Side-chain swaps in a nanobody designed against a bacterial DUF3303 domain-containing protein

Target, a bacterial DUF3303 domain-containing protein: MQFMLTWTLHPETFEEALQYFSQLTPEDDREQLGESVTLVGRWNDLVSRTGVAILESDDVSAVNDFCLKWTNVCDMKITPVMNDEKVRALGKSRS

Starting nanobody, numbered sequentially along the chain: EVQLVESGGGLVQAGGSLRLSCVASGITSNYILMAWYRQPPGNERDWVATILLDLTSKADSVKGRFTVSRDNAKNTLYLQMNSLEPEDTATYYCWDLKDDIWGQGTLVTVSS

This is the structural model for those sequences.
């Protein structure tokens, strides 16, 4: 199951959050996400202090647990989403 | 003015444990990002671990062995060091990003 994660970094902690994130590696990402959550892709808009990621997981609690680690420095939203393959399959089943 | 004072260093046998403390004193209560660094004898200062509020990160060389934490009520940053190795011998410093201030350091010596 895929989730779209969107966030806005708090202005008062932005410099610190950027510094912290800059020292992380892909292995650190996997460790923070846990074994049941996969990062499909992540993009940041540093000028607006926003970002988006696609996570893949069958464990919504694990997705929330990851996000809760960051809520002191950003506002986050988790939205269930479907890729093109699933959307097309759903459309075919409805006709 | 903000001051950082490290303590808890000493001589320890390989495989042993130490807990370092860094007490922050002064006017500011906004220790948002703090870090531990270490300087081995005759070498440059190396990053060990960082804490950003409740988030932590560590250098690969100390993962599984060291834990950074803090007690906000005491304005104290901790470094729990387990399974110490001779390569961990260094002067350990704490650092605060906001004021760009270093402590005086505490010496850790790990003997084999």
């Amino acid at each position: 199951m895929q989730f779209m994660l969107t966030w806005t970094l708090h202005p008062e902690t932005f410099e610190e959050a950027l510094q912290y994130f800059s020292q992380l590696t892909p292995e650190d990402d996997r460790e923070q996400l846990g074994e049941s959550v996969t990062l499909v892709g992540r993009w940041n808009d540093l000028v607006s202090r926003t970002g988006v990621a696609i996570l893949e997981s069958d464990d919504v609690s694990a997705v929330n647990d990851f996000c809760l680690k960051w809520t002191n420095v950003c506002d986050m939203k988790i939205t269930p989403v479907m890729n093109d393959e699933k959307v097309r399959a759903l459309g075919k089943s409805r006709s | 003015e903000v001051q950082l004072v490290e303590s808890g260093g000493g001589l320890v046998q390989a495989g042993g444990s130490l807990r370092l403390s860094c007490v922050a004193s002064g006017i500011t209560s906004n220790y948002i990002l703090m870090a531990w660094y270490r300087q081995p004898p005759g070498n440059e200062r190396d990053w060990v671990a960082t804490i950003l509020l409740d988030l932590t990160s560590k250098a690969d060389s100390v993962k599984g062995r060291f834990t950074v934490s803090r007690d906000n009520a005491k304005n104290t940053l901790y470094l729990q060091m387990n399974s110490l190795e001779p390569e961990d011998t260094a002067t350990y410093y704490c650092w605060d990003l906001k004021d760009d201030i270093w402590g005086q350091g505490t010496l850790v010596t790990v003997s084999s």

All structures and effects of sequence changes described here were predicted by computer rather than measured.

(1) The first swap was p.Leu97Tyr in the nanobody's CDR3, where leucine rested against target Glu16. Relative to the starting design, it was predicted to benefit binding, and it became the running best. Tyrosine kept the Glu16 contact and also reached target Gln19, although binder Leu33 lost touch with that residue. The broader ring probably covered more of this polar helix face.

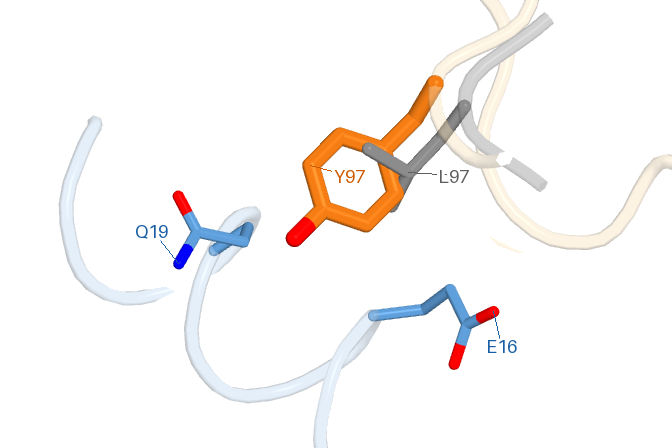
The p.Leu97Tyr swap beside target Glu16 and Gln19, with the old side chain in gray, the new one in orange and target residues in blue. The close-ups each come from a single predicted structure, whose polar contacts are dashed; only those that persist from model to model count as bonds in the text.

(2) In CDR2, p.Leu53Ala shortened a side chain that lay against target Asn72. The variant was predicted to bind better and was carried forward. Alanine still touched Asn72, while binder Ile32, Thr50 and Thr56 gained contacts with target Val73, Tyr20 and Gln32, respectively. The loop may have settled differently, although the contacts did not show why.

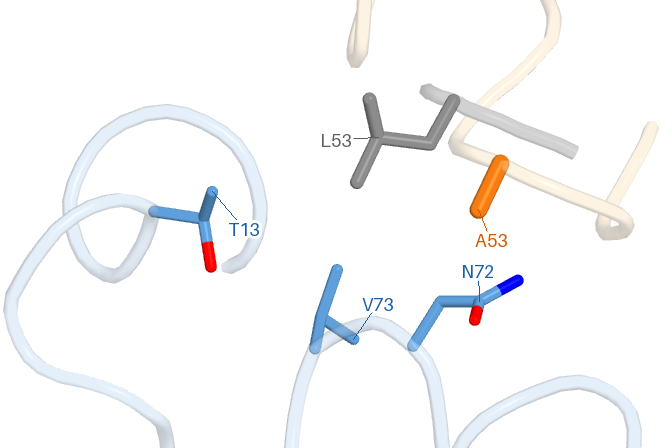
The p.Leu53Ala swap with target Thr13, Asn72 and Val73.

(3) The swap p.Leu55Gln replaced a CDR2 leucine nestled among target Tyr20, Lys69 and Trp70. The modelled interaction was greatly weakened, and leucine was retained. Glutamine touched both aromatic residues and hydrogen-bonded to target Gln32, but lost Lys69; binder Lys98 also lost its salt bridge to target Glu16. A polar amide was probably a poor substitute for hydrocarbon beside two aromatic rings.

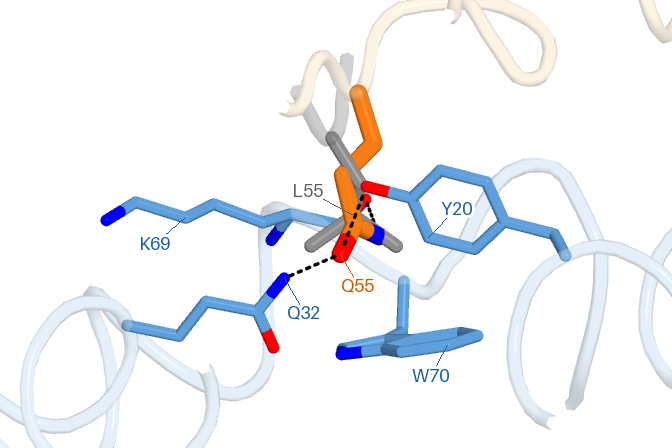
The p.Leu55Gln swap with target Tyr20, Gln32, Lys69 and Trp70.

(4) This trial combined p.Leu33Ile + p.Leu55Ile + p.Ser57Gly. Leu33, in CDR1, had touched target Glu16 and Tyr20, Leu55 had occupied its aromatic site, and Ser57 had grazed target Tyr20 and Leu24. Predicted binding strength shrank sharply, and the variant was discarded. It could not be placed reliably on the target, so no new contacts could be read. Branching close to the backbone and a more flexible CDR2 might each have contributed.

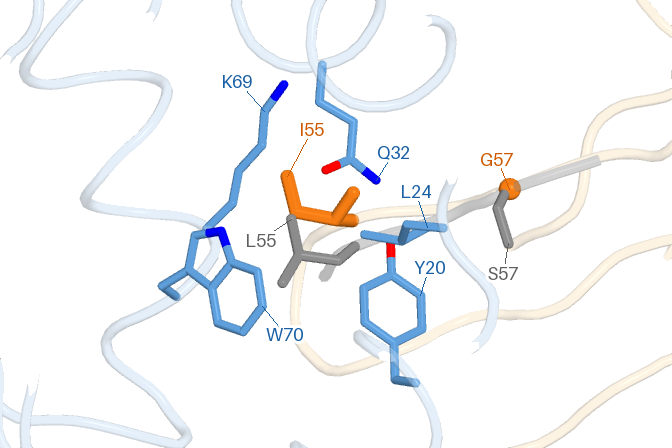
The p.Leu55Ile and p.Ser57Gly swaps, laid onto the earlier design's pose, with target Tyr20, Leu24, Gln32, Lys69 and Trp70.

(5) The swap p.Leu52Ile altered a CDR2 residue lodged against target Glu16, Ala17, Tyr20 and Val73. Relative to the running best, it was predicted to be highly detrimental to binding and was not kept. Isoleucine touched the same four residues, but the hydrogen bond from binder Asp54 to target Asn72 and the Lys98 salt bridge disappeared. Since the two isomers differ in where they branch, shape seemed to matter here as well as hydrophobicity.

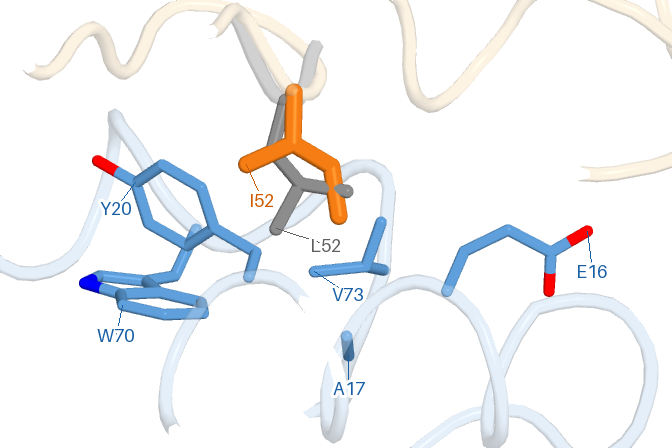
The p.Leu52Ile swap with target Glu16, Ala17, Tyr20, Trp70 and Val73.

(6) With p.Leu55Tyr, a ring replaced the leucine beside target Tyr20, Lys69 and Trp70. This variant was predicted to bind far worse and was set aside. Tyrosine kept those neighbours and added target Gln32 and Phe66, yet binder Asp54 and Lys98 again lost their polar links. The bulky ring may have displaced the nanobody enough to outweigh its wider reach.

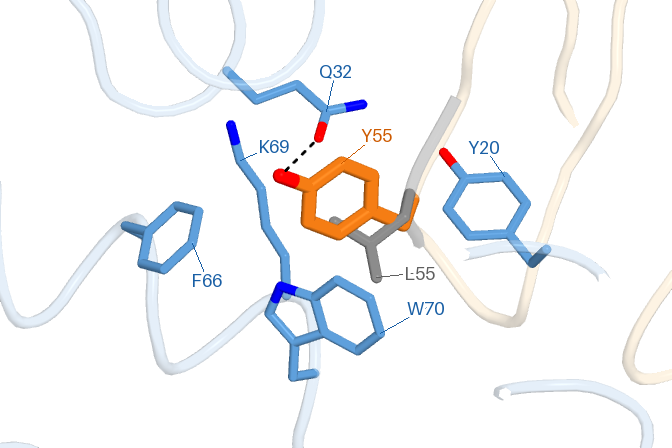
The p.Leu55Tyr swap with target Tyr20, Gln32, Phe66, Lys69 and Trp70.

(7) The pair p.Tyr97Arg + p.Asp99Asn changed CDR3, where Tyr97 now covered target Glu15, Glu16 and Gln19 and Asp99 had no consistent partner. The predicted interaction was weakened, and neither swap was adopted. Arginine formed a salt bridge with Glu16 and a hydrogen bond with Gln19. However, binder Asn30 and Thr56 lost hydrogen bonds to target Glu16 and Gln32, and Thr50 left target Tyr20. These losses may have outweighed the charge pairing, but could not be assigned to either swap.

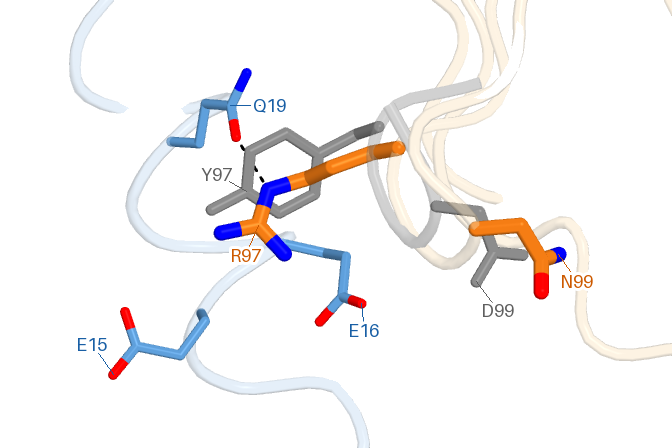
The p.Tyr97Arg and p.Asp99Asn swaps with target Glu15, Glu16 and Gln19.

(8) In p.Asp54Leu + p.Leu55Asp + p.Tyr97Phe, the outgoing residues were the aspartate hydrogen-bonded to target Asn72, the leucine in the aromatic site and the tyrosine over target Glu15, Glu16 and Gln19. Computed binding strength fell steeply, leaving the running best unchanged. Phe97 kept the tyrosine's neighbours, while Leu54 traded the Asn72 bond for contact and a backbone hydrogen bond with target Lys69. Asp55 hydrogen-bonded to target Tyr20 and Gln32 but left Lys69 and Trp70. A carboxylate in this hydrophobic site was a plausible, though unisolated, cause.

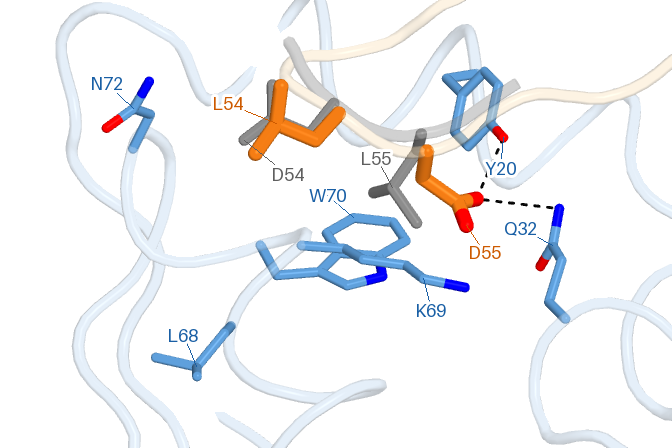
The p.Leu55Asp and p.Asp54Leu swaps with target Tyr20, Gln32, Leu68, Lys69, Trp70 and Asn72.

(9) The swaps p.Ala53Tyr + p.Ser57Val enlarged two CDR2 residues, one touching target Asn72 and the other brushing target Tyr20 and Leu24. Together they were predicted to benefit binding, and both entered the running best. Tyr53 spanned target Asn72 and Val73, Val57 sat against target Tyr20, Gln23 and Leu24, and framework Trp47 regained contact with Gln23. Fuller coverage of nonpolar surface probably offset contacts lost by binder Asn30, Ile32 and Thr50, although the swaps' shares were unresolved.

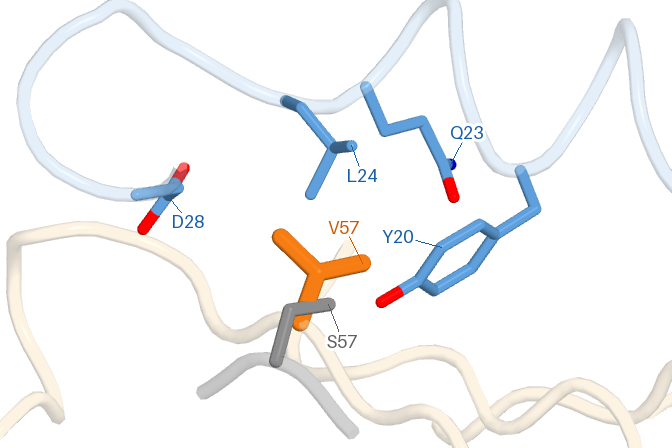
The p.Ser57Val swap with target Tyr20, Gln23, Leu24 and Asp28.

(10) The pair p.Thr50Leu + p.Leu55Arg replaced the CDR2 threonine hydrogen-bonded to target Gln23 and the leucine in the aromatic site. The variant was predicted to bind much worse and was dropped. Leu50 touched target Tyr20 and Gln23 but had no hydroxyl to offer. Arg55 lay against target Tyr20 and Trp70 and hydrogen-bonded to the Lys69 backbone. Either the missing Gln23 bond or the charge among aromatic rings could have been costly.

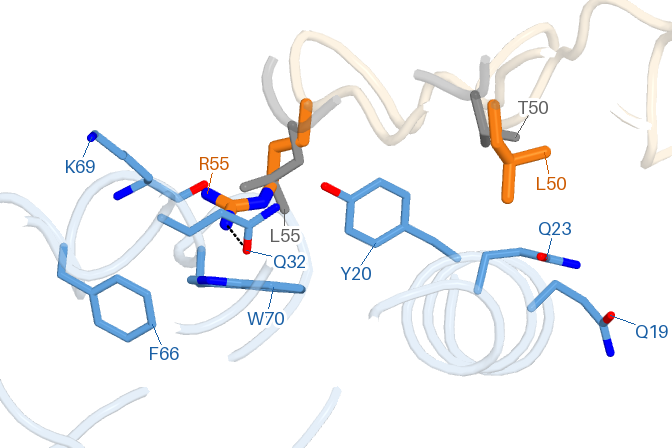
The p.Leu55Arg and p.Thr50Leu swaps with target Gln19, Tyr20, Gln23, Gln32, Phe66, Lys69 and Trp70.

(11) This trial made p.Tyr53Phe + p.Thr56His + p.Lys98Met. Tyr53 had touched target Asn72 and Val73, the Thr56 backbone had hydrogen-bonded to target Tyr20, and Lys98 had only skimmed target Glu16. The modelled interaction was weakened, so the running best stood. Phe53 kept both contacts, His56 added a backbone bond to target Gln32, and Met98 leaned on Glu16. In CDR1, however, Ile32 left target Thr13 and Glu16, and Leu33 left Tyr20. That loosening, or removing a positive charge near Glu16, may have been responsible.

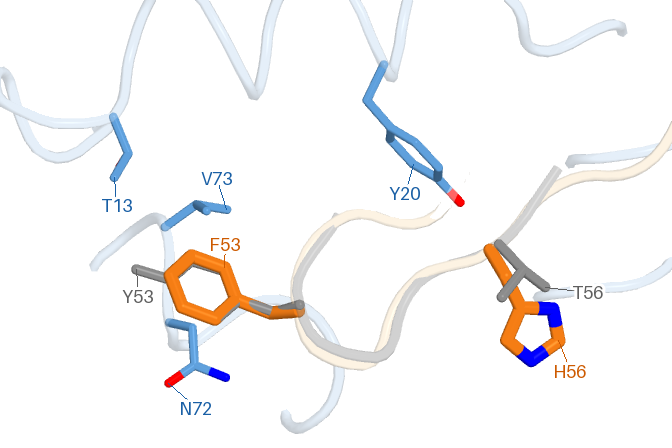
The p.Tyr53Phe and p.Thr56His swaps with target Thr13, Tyr20, Asn72 and Val73.

(12) The combination p.Ile32Phe + p.Leu33Val + p.Leu52Tyr changed three binder residues around target Glu16. Ile32 had also touched target Thr13, Leu33 target Tyr20, and Leu52 target Ala17, Tyr20 and Val73. Predicted binding strength shrank greatly, and none was kept. Phe32 retained its neighbours, but the shorter Val33 no longer reached Tyr20. Tyr52 kept its contacts and added hydrogen bonds to the backbone of Thr13 and Ala17. Crowding by two new rings or poorer coverage of Tyr20 might have accounted for the decline.

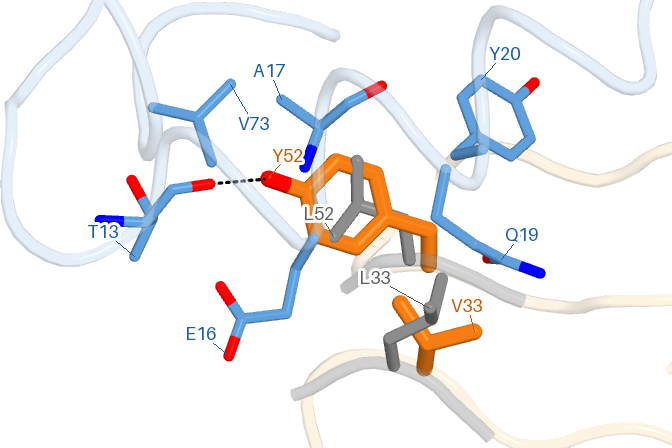
The p.Leu52Tyr and p.Leu33Val swaps with target Thr13, Glu16, Ala17, Gln19, Tyr20 and Val73.

(13) The swap p.Leu55Ile was made alone, at the leucine contacting target Tyr20, Lys69 and Trp70. It was predicted to be detrimental relative to the running best and was not retained. Isoleucine kept all three partners, while nearby Val57 exchanged target Gln23 for Asp28 and Ile32 lost target Thr13. As at position 52, branching next to the backbone may have fitted poorly.

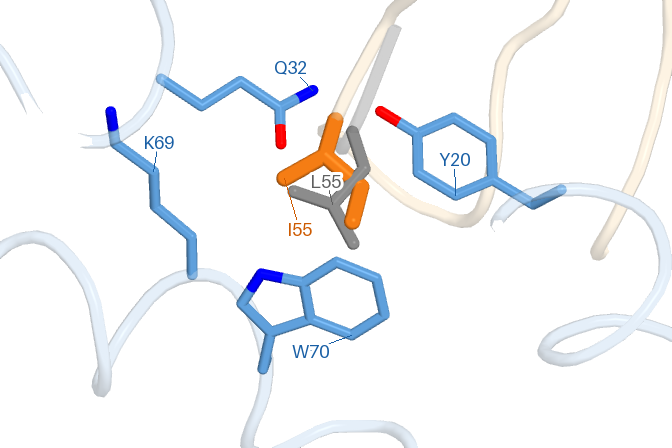
The p.Leu55Ile swap with target Tyr20, Gln32, Lys69 and Trp70.

(14) With p.Leu52Met, an unbranched chain replaced the leucine against target Glu16, Ala17, Tyr20 and Val73. The variant was predicted to bind about as well as the running best, which kept its leucine. Methionine preserved all four contacts. Its flexibility probably let it fill the space in a way that isoleucine could not.

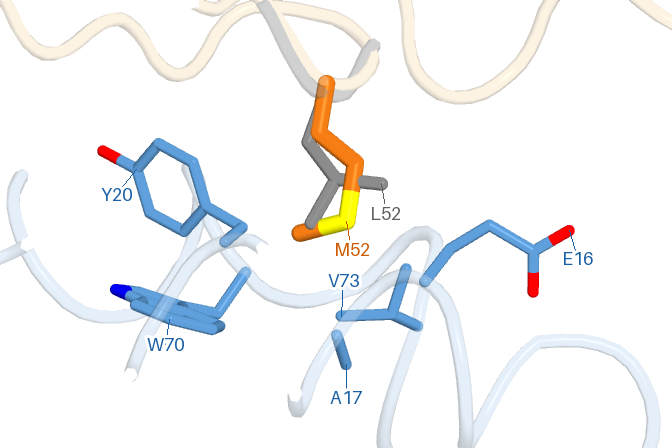
The p.Leu52Met swap with target Glu16, Ala17, Tyr20, Trp70 and Val73.

(15) The swap p.Leu55Glu introduced an acid where leucine met target Tyr20, Lys69 and Trp70. The computed interaction was weakened, and the swap was rejected. Glutamate touched only Lys69, and binder Thr56 lost its backbone hydrogen bond to Tyr20. A neighbouring lysine apparently could not compensate for leaving both aromatic rings.

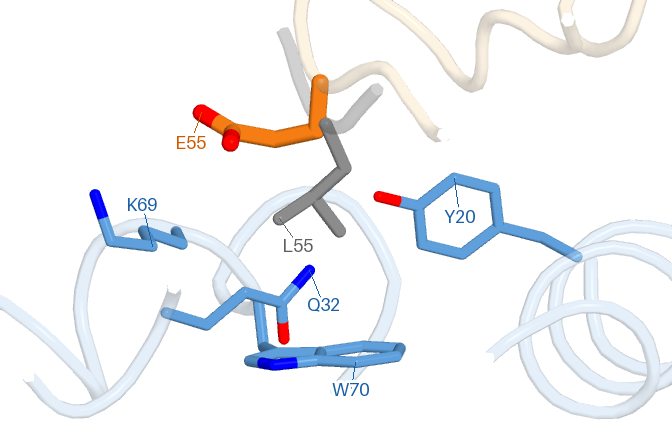
The p.Leu55Glu swap with target Tyr20, Gln32, Lys69 and Trp70.

(16) The swap p.Leu55Tyr was repeated with Tyr53 and Val57 now in place, leucine still having the same three target partners. Predicted binding strength shrank, less steeply than before, and leucine stayed. Tyrosine kept those partners, hydrogen-bonded to the target Lys69 backbone and reached target Val73, which binder Leu52 ceased to touch. The ring again seemed to gain contacts at a neighbour's expense.

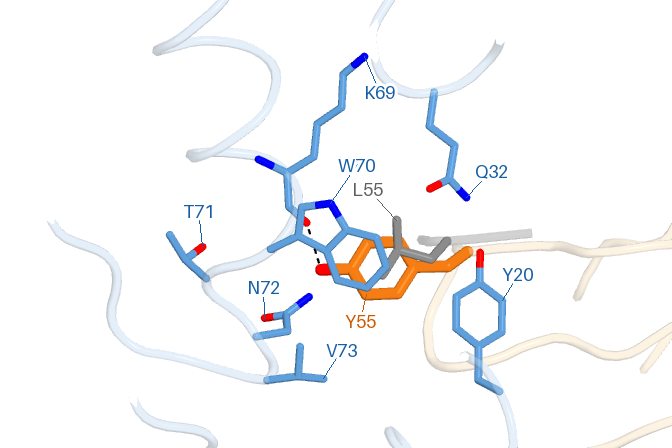
The p.Leu55Tyr swap with target Tyr20, Gln32, Lys69, Trp70, Thr71, Asn72 and Val73.

(17) In p.Leu55Met + p.Tyr97Arg + p.Lys98Arg, the outgoing residues were the leucine in the aromatic site, the tyrosine over target Glu15, Glu16 and Gln19, and the lysine at the edge of Glu16. The set was predicted to benefit binding and became the running best. Met55 kept target Tyr20, Lys69 and Trp70, and Arg97 retained the tyrosine's contacts while hydrogen-bonding to Gln19. Arg98 formed a salt bridge with Glu16 and a hydrogen bond to the target Glu12 backbone. Binder Leu33 shifted from Tyr20 to Gln19, which Trp95 also reached. Charge complementarity probably helped, but no swap was isolated, and Arg97 had fared worse when paired with Asn99.

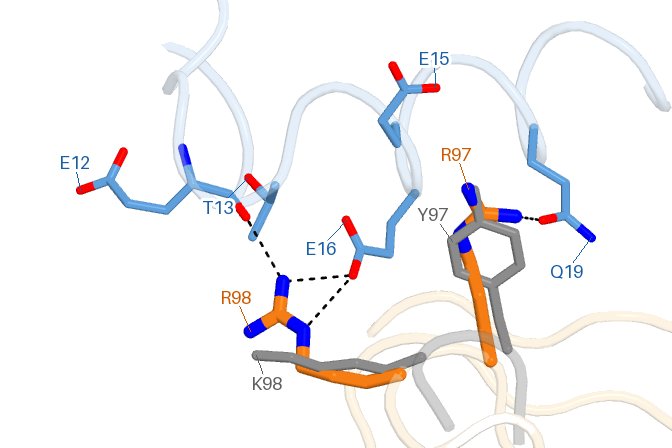
The p.Tyr97Arg and p.Lys98Arg swaps with target Glu12, Thr13, Glu15, Glu16 and Gln19.

(18) This trial combined p.Thr50His + p.Thr56Trp + p.Arg97His, replacing residues hydrogen-bonded to target Gln23, Tyr20 and Gln19, respectively. The variant was predicted to bind far worse and was discarded. His50 touched Gln23 without bonding to it, whereas Trp56 preserved the backbone bond to Tyr20. His97 touched target Glu15 and hydrogen-bonded to Glu16 but lost Gln19, as did binder Leu33 and Trp95. Losing the hold on both glutamines was a plausible explanation.

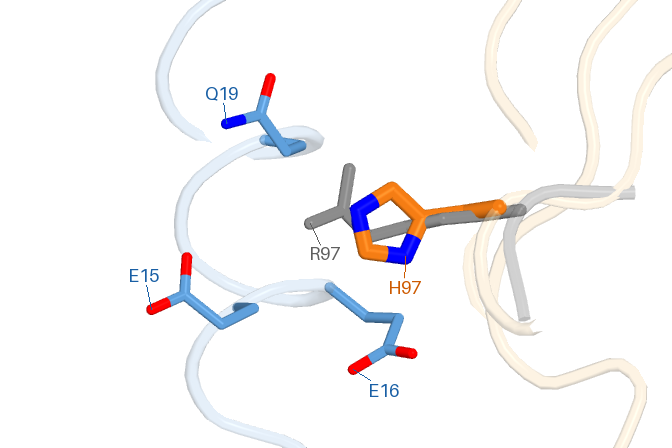
The p.Arg97His swap with target Glu15, Glu16 and Gln19.

The best design overall came from trial 17 and differed from the start by p.Leu53Tyr + p.Leu55Met + p.Ser57Val + p.Leu97Arg + p.Lys98Arg. It was predicted to bind far better than the starting nanobody, with a confidently modelled interface.

Final nanobody: EVQLVESGGGLVQAGGSLRLSCVASGITSNYILMAWYRQPPGNERDWVATILYDMTVKADSVKGRFTVSRDNAKNTLYLQMNSLEPEDTATYYCWDRRDDIWGQGTLVTVSS

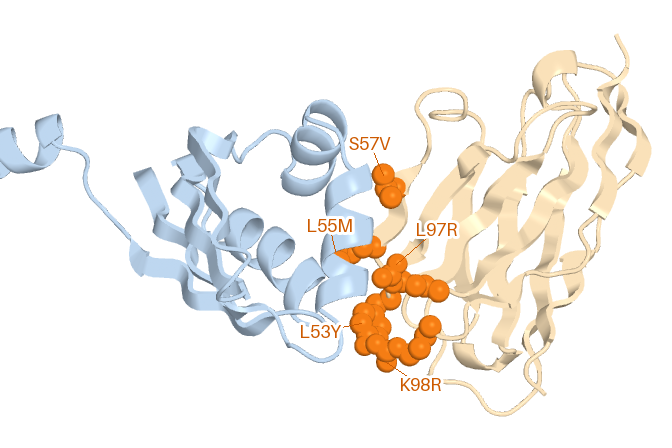
The whole final complex, with the target in pale blue, the binder in pale orange and side chains differing from the start as orange spheres.

The predictions favored a nonpolar CDR2 core around target Tyr20, with leucine or methionine at binder positions 52 and 55, the latter also meeting target Trp70. Beside this core, they favored Tyr53 against target Asn72 and Val73 together with Val57 against target Tyr20, Gln23 and Leu24. Over the acidic patch at target Glu15 and Glu16, they favored tyrosine over leucine at position 97, and ultimately arginines at 97 and 98 in company with Met55. The best design also retained Ile32 and Leu33 against target Glu16, hydrogen bonds from Thr50 to target Gln23 and from the Thr56 backbone to target Tyr20, and a salt bridge from framework Lys63 to target Asp28.

The predictions disfavored isoleucine at 52 or 55, and polar, charged or aromatic residues at 55. Less certainly, because other swaps accompanied them, they disfavored tyrosine at 52 and replacements of Thr50 that gave up its hydrogen bond. Extra contacts by one side chain were a poor guide to predicted binding when they came at the cost of contacts elsewhere.